Substitutions in a minibinder against a Micromonospora DUF4259 protein

The target is a DUF4259 domain-containing protein from Micromonospora.

Target sequence: MGTWGEGPFDSDGAADFLDSLEELTPEARLVVVSRLLRSAGVPLSEWPCDLWDTEIIAAAAVLAVNVSGDDPFDAEQDVTEWLPKPLPAELQSLGLRALDEATALGGPWARSWTTDQSRAAALGAVARIREVLATPQRAGRGQMRMSGPH

Starting binder sequence: MLRELLRKIRKLPKEEANRILRRFLSKVSERGEGIFFKLNQYFRKLAEAEERGDEKAVRKIEKKILRIFSFFARKKPEEFEEFRREIFRRAA

In silico complex, binder last:
Amino acid sequence: MGTWGEGPFDSDGAADFLDSLEELTPEARLVVVSRLLRSAGVPLSEWPCDLWDTEIIAAAAVLAVNVSGDDPFDAEQDVTEWLPKPLPAELQSLGLRALDEATALGGPWARSWTTDQSRAAALGAVARIREVLATPQRAGRGQMRMSGPH
Amino acid sequence: MLRELLRKIRKLPKEEANRILRRFLSKVSERGEGIFFKLNQYFRKLAEAEERGDEKAVRKIEKKILRIFSFFARKKPEEFEEFRREIFRRAA
Repeated sequence: MGTWGEGPFDSDGAADFLDSLEELTPEARLVVVSRLLRSAGVPLSEWPCDLWDTEIIAAAAVLAVNVSGDDPFDAEQDVTEWLPKPLPAELQSLGLRALDEATALGGPWARSWTTDQSRAAALGAVARIREVLATPQRAGRGQMRMSGPH
Repeated sequence: MLRELLRKIRKLPKEEANRILRRFLSKVSERGEGIFFKLNQYFRKLAEAEERGDEKAVRKIEKKILRIFSFFARKKPEEFEEFRREIFRRAA
């Protein structure tokens, strides 16, 4: 598999996945992303044979970029508006669980990094995705607001 | 611009192109040897697809190669520009 950088979009698998999403509507992208993240929510040994860690990591990154509105990973496409808003409340939790399974130490993704430096950089990118997904959405769900003075 | 770079790399003698490419990749990435190996696989598959007339495969493989060049053009622009200029000079 071709991998040229440590970011979530820097491999053939991730790039092919983004290409497949590009031609879809925002609603269809959400269905695909949700299905993938849910499928990866089981132990790695139980994954379907056609489920790829690079695609799961890319899907989690697309979700995170749509939550934050910012793409620090520099996808070729402008992915910041790819998913409809508001995002389903459970999707961030699904993303976190799927990401943890895809990036498990001792798993094939973690072992694919041949130097400690590249592995640390890749884990750093994953940590950025995790940080965004762990932050509750600001869309008012569960938040109390006080009336401001006018 | 990147398509022209690809065309010029492919016109050079294989040993010369590989020397320049390997030097560049080693300078810009600790993964340089792995990327070099993958690019050579793509060059081989590209030639095979062209020989059999598989236009869809040609476009797909070219896209994979150009993504790698585009990545380094953005992330290591000075080193990439030096590499591009050396290839253009040699293929002139």

Every structure and every effect on binding described here comes from computation, not experiment.

1. The first trial changes binder arginine 67 to alanine and phenylalanine 71 to isoleucine. With both in place, the binder is predicted to bind far worse than the starting design, our initial template. In the template, these helix 4 residues both lie against target Trp4. Arg67 also touches target Ala15 and forms salt bridges with Asp19 and Glu76, while Phe71 covers target Gly5 and Asp10. The variant has no reliable placement, plausibly because it gives up both charge pairing and packing, though the two substitutions cannot be judged separately.

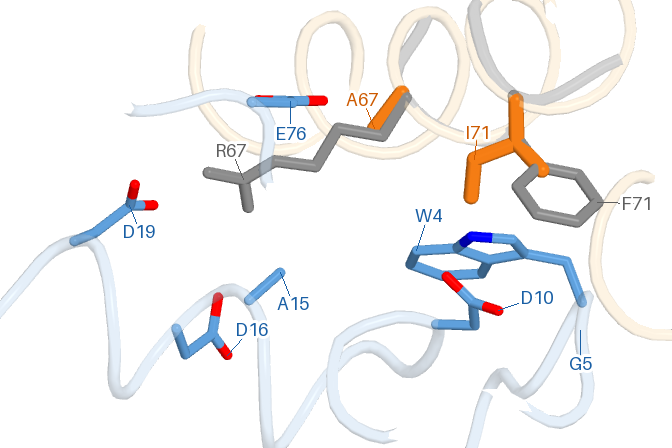
Arginine 67 to alanine and phenylalanine 71 to isoleucine, laid onto the template's pose, with old side chains gray, new ones orange and target residues, including Trp4, Asp19 and Glu76, blue. Here and below, any dashes link polar atoms that lie close in one sampled model; some don't hold up in repeat predictions, and the text doesn't count them.

2. When binder glutamate 30 changes to proline, predicted binding suffers. Glu30 sits in a loop and only grazes target Thr115 and Gln117, so lost contacts explain little. Proline restricts the backbone and may reshape the loop, but the variant's pose is too uncertain to tell.

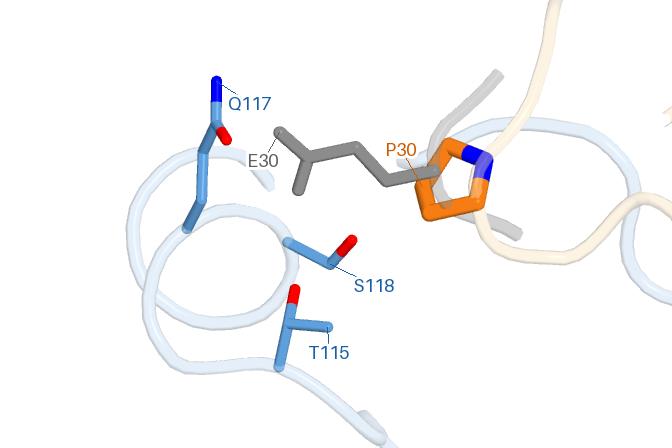
Glutamate 30 to proline, near target Thr115, Gln117 and Ser118.

3. According to the structural model, changing binder phenylalanine 71 to tyrosine decreases binding. Tyrosine adds only a hydroxyl to the ring that rests on target Trp4, Gly5 and Asp10, yet no dependable pose emerges. A polar group may be costly to bury here.

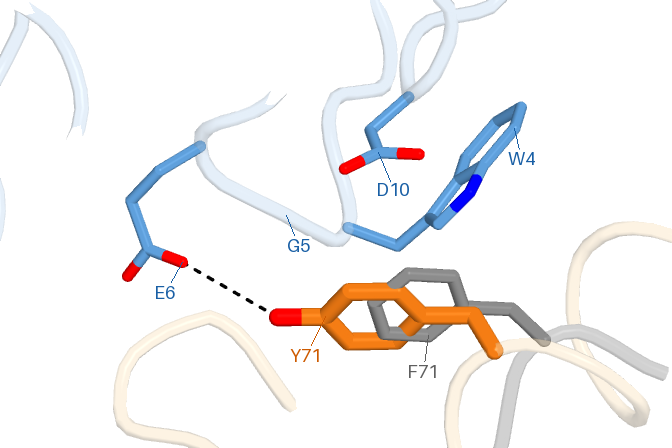
Phenylalanine 71 to tyrosine, beside target Trp4, Gly5 and Asp10.

4. For binding to the target, changing binder lysine 38 to asparagine is predicted to be beneficial. On helix 3, Lys38 leans on target Met1 and Gly2, whereas Asn38 touches only Met1. No new contact explains the gain, although a short, neutral side chain may suit this spot better than a charge with no salt bridge. This variant becomes the template.

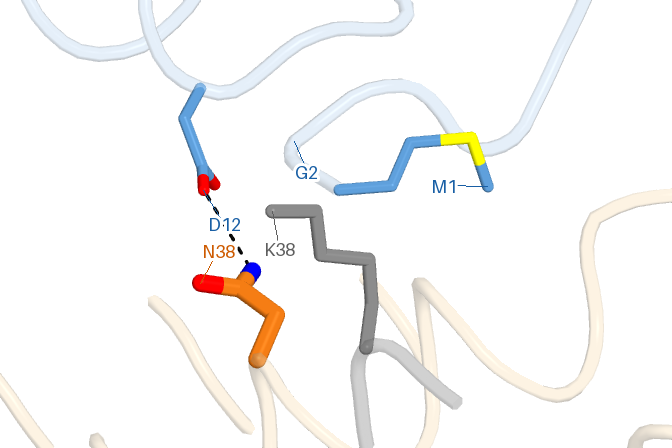
Lysine 38 to asparagine, near target Met1 and Gly2.

5. Binder phenylalanine 71 to tyrosine is now tried alongside Asn38. The modelled complex is likely looser than the template's. Tyr71 keeps the ring's contacts with target Trp4, Gly5 and Asp10, but nearby polar contacts rearrange. Target Glu76 loses its salt bridge to binder Arg67 and pairs with binder Ser70 and Arg74, while binder Lys63 gains a hydrogen bond to target Gln77. These additions apparently do not compensate, and Phe71 stays.

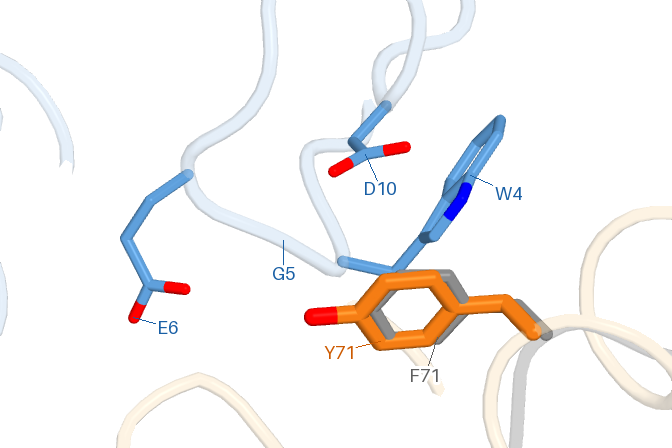
Phenylalanine 71 to tyrosine, with target Trp4, Gly5, Glu6 and Asp10.

6. Changing binder arginine 67 and phenylalanine 71 both to leucine makes for a far worse predicted binder. Leucine is hydrophobic, but it offers neither a charge for target Asp19 and Glu76 nor a flat aromatic face for target Trp4. Either loss, or both, could be why the variant cannot be placed with confidence.

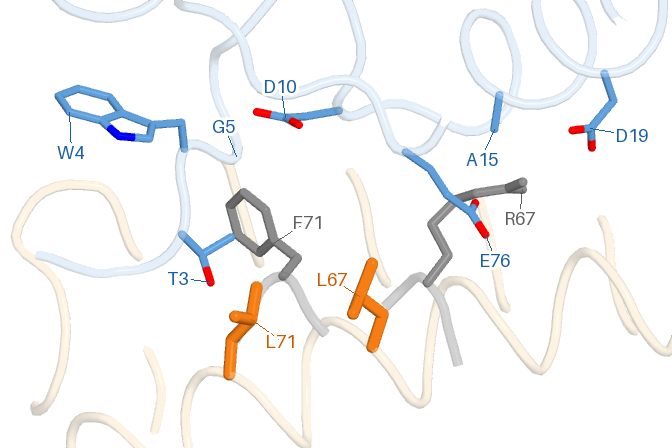
Arginine 67 and phenylalanine 71 to leucine, around target Trp4, Asp19 and Glu76.

7. This trial changes binder glutamate 30 and lysine 64 both to isoleucine. With the pair in place, the binder is expected to bind far worse. In the current template, Glu30 hydrogen-bonds to target Thr115, and Lys64, on helix 4, forms a salt bridge with target Asp16. Isoleucine's side chain can do neither, which may contribute, but the variant has no trustworthy pose from which to assign blame.

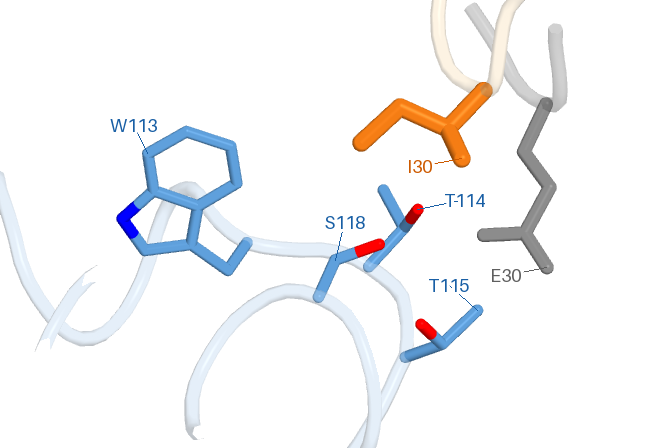
Glutamate 30 to isoleucine, near target Trp113, Thr114 and Thr115.

8. When binder lysine 64 changes to proline and arginine 67 to aspartate, computed binding suffers severely. Both positive charges are gone from positions facing target Asp16, Asp19 and Glu76, and no convincing pose remains. Proline probably disrupts helix 4, and aspartate may be repelled by this acidic patch.

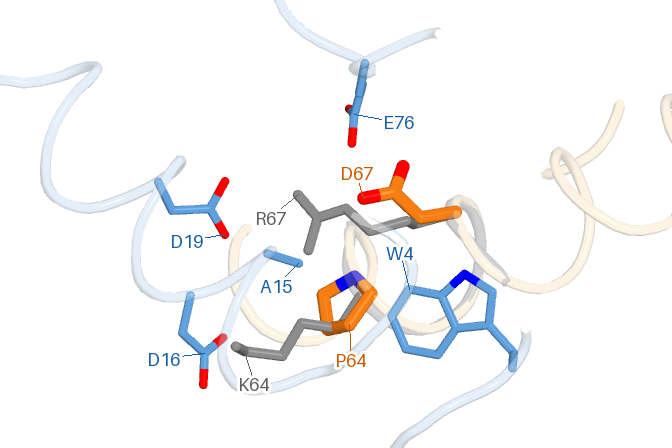
Lysine 64 to proline and arginine 67 to aspartate, laid onto the template's pose near target Asp16, Asp19 and Glu76.

9. Binder glutamate 30 to proline is tried on the Asn38 template. According to the structural model, it increases binding. Where Glu30 engaged target Thr115, Pro30 nestles against target Trp4, Gly5, Glu6 and Trp113, and its backbone hydrogen-bonds with target Thr114. Neighbouring binder Arg31 gains hydrogen bonds to target Thr3 and Ser112. Proline may hold the loop in a shape that fits this surface. The same substitution fared worse alongside Lys38, so its effect appears to depend on the surrounding sequence. Pro30 joins the template.

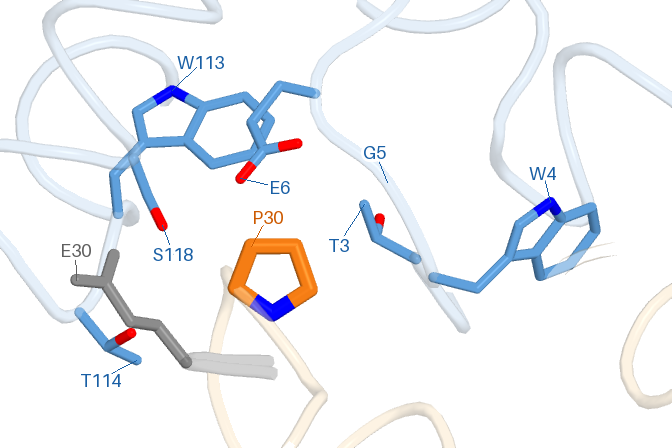
Glutamate 30 to proline, with the old binder laid onto the new pose near target Trp4, Trp113 and Thr114.

10. Changing binder arginine 31 to glutamate and tyrosine 42 to histidine is beneficial for predicted binding. Arg31 contacted target Thr3, Ser112 and Trp113. Glu31 stays against target Trp113 and hydrogen-bonds to the side chains of target Thr114, Thr115 and Ser118, as well as the backbone of both threonines. A carboxylate is well suited to such a cluster of hydrogen-bond donors. On helix 3, His42 preserves tyrosine's hydrogen bond to target Asp12, while in the loop binder Pro30 loses touch with target Trp4, Gly5 and Glu6. The new network may explain the gain, but neither substitution is tested alone. Both enter the template.

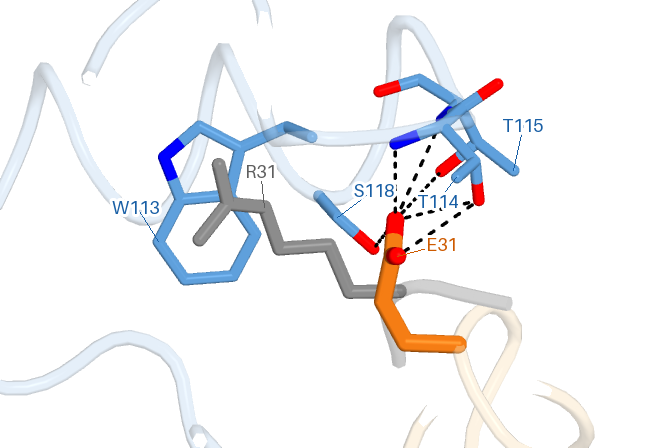
Arginine 31 to glutamate, with the old binder laid onto the new pose near target Thr114, Thr115 and Ser118.

11. With binder lysine 63 changed to arginine and lysine 75 to alanine, both on helix 4, the modelled complex is likely far looser than the template's. Arg63 keeps the salt bridge to target Asp19 and adds one to Glu22, but Ala75 gives up the bridge to target Asp74. The binder shifts, gaining contacts through its Lys64 and Arg67, while its Glu31 loses contact with target Trp113 and the backbone of Thr114 and Thr115. Those losses may outweigh the gains, and either substitution could be responsible.

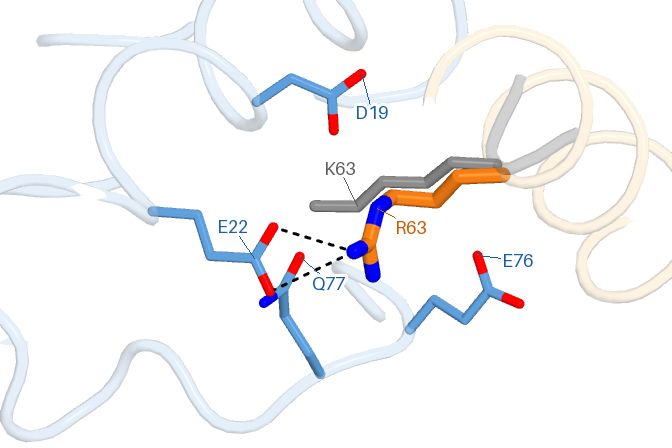
Lysine 63 to arginine, with the old binder laid onto the new pose near target Asp19 and Glu22.

12. Changing binder lysine 64 to asparagine makes for an essentially unchanged binder in the prediction. Asn64 only brushes target Asp16, losing the salt bridge, but binder Lys60 now pairs with target Asp16 and Asp19. A nearby charge seems able to stand in. The template keeps Lys64.

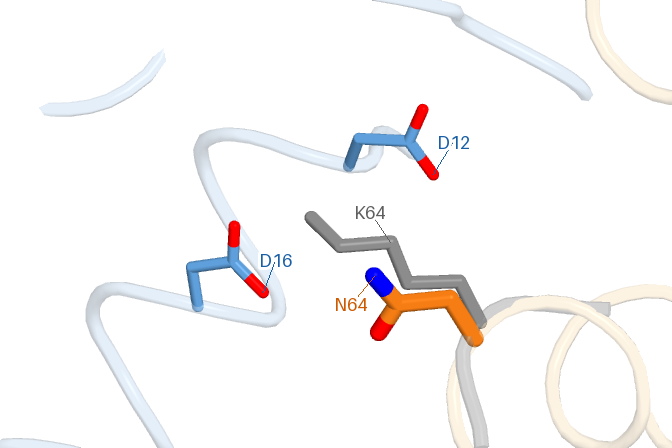
Lysine 64 to asparagine, near target Asp12 and Asp16.

13. With its lysine 64 changed to tyrosine, the binder is expected to bind about as well as the template. Tyr64 replaces the salt bridge to target Asp16 with a hydrogen bond and lies across target Met1, Asp12 and Asp16. Binder Arg67 trades target Glu76 for Asp16 and hydrogen-bonds to the backbone of target Ala15. The exchanges appear to balance, and the template stands.

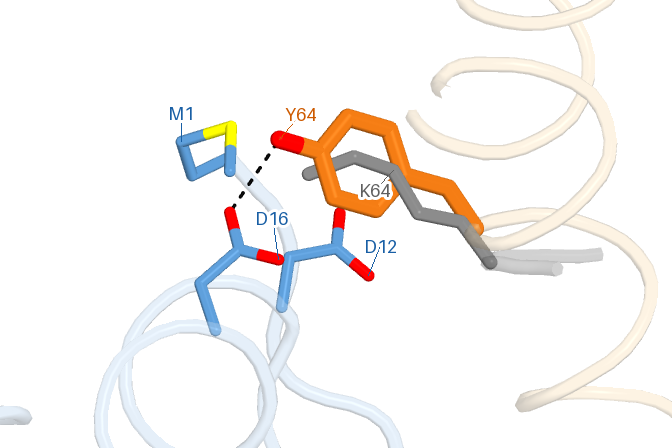
Lysine 64 to tyrosine, beside target Met1, Asp12 and Asp16.

14. When binder phenylalanine 72 changes to leucine, predicted binding is essentially unaffected. Phe72, on helix 4, only skims target Trp4, and Leu72 makes no lasting contact, so there was probably little to lose. The substitution is not carried forward.

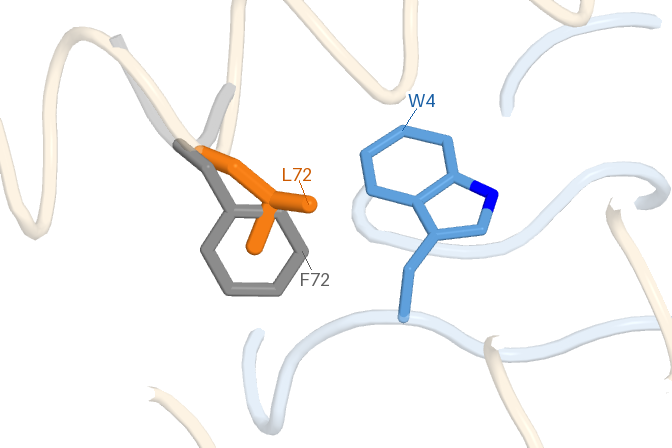
Phenylalanine 72 to leucine, near target Trp4.

15. According to the structural model, changing binder arginine 74 to threonine leaves binding about the same. This helix 4 position loses its salt bridge to target Asp74 and finds no steady replacement. Binder Lys75 pairs with the same aspartate, which may make the arginine dispensable. The template keeps Arg74.

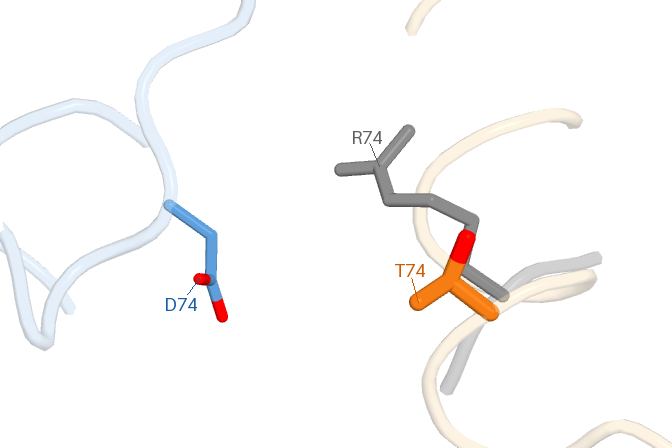
Binder arginine 74 to threonine, near target Asp74.

The best design overall is the template from trial 10, which is predicted to bind far better than the start and has a confidently modelled interface. It carries lysine 38 to asparagine, glutamate 30 to proline, arginine 31 to glutamate and tyrosine 42 to histidine.

Final binder sequence: MLRELLRKIRKLPKEEANRILRRFLSKVSPEGEGIFFNLNQHFRKLAEAEERGDEKAVRKIEKKILRIFSFFARKKPEEFEEFRREIFRRAA

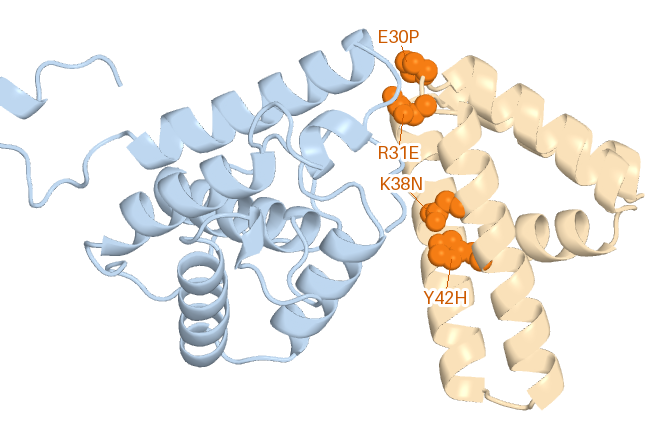
The final complex, with the target pale blue, the binder pale orange and the side chains that differ from the start as orange spheres.

The predictions favor a binder that surrounds target Trp4 with nonpolar surface and meets the nearby acids with positive charge. Binder Ile35, Ile68 and Phe71 supply the packing, with phenylalanine preferred to tyrosine at 71. Binder Arg67 serves both purposes, lying on target Trp4 while pairing with Asp19 and Glu76. Binder Lys63 and Lys75 add salt bridges to target Asp19 and Asp74, respectively, whereas binder positions 64, 72 and 74 tolerate the single substitutions tried.

In the binder's loop, the predictions favor proline at 30 when the small, neutral Asn38 is present on helix 3. They also favor, as a pair, a carboxylate at 31 for target Thr114, Thr115 and Ser118, and a hydrogen-bonding histidine at 42 for target Asp12. They disfavor several paired changes in the binder: aliphatic residues at 67 and 71, isoleucines at 30 and 64, a helix proline at 64 with an acid at 67, and arginine at 63 with alanine at 75.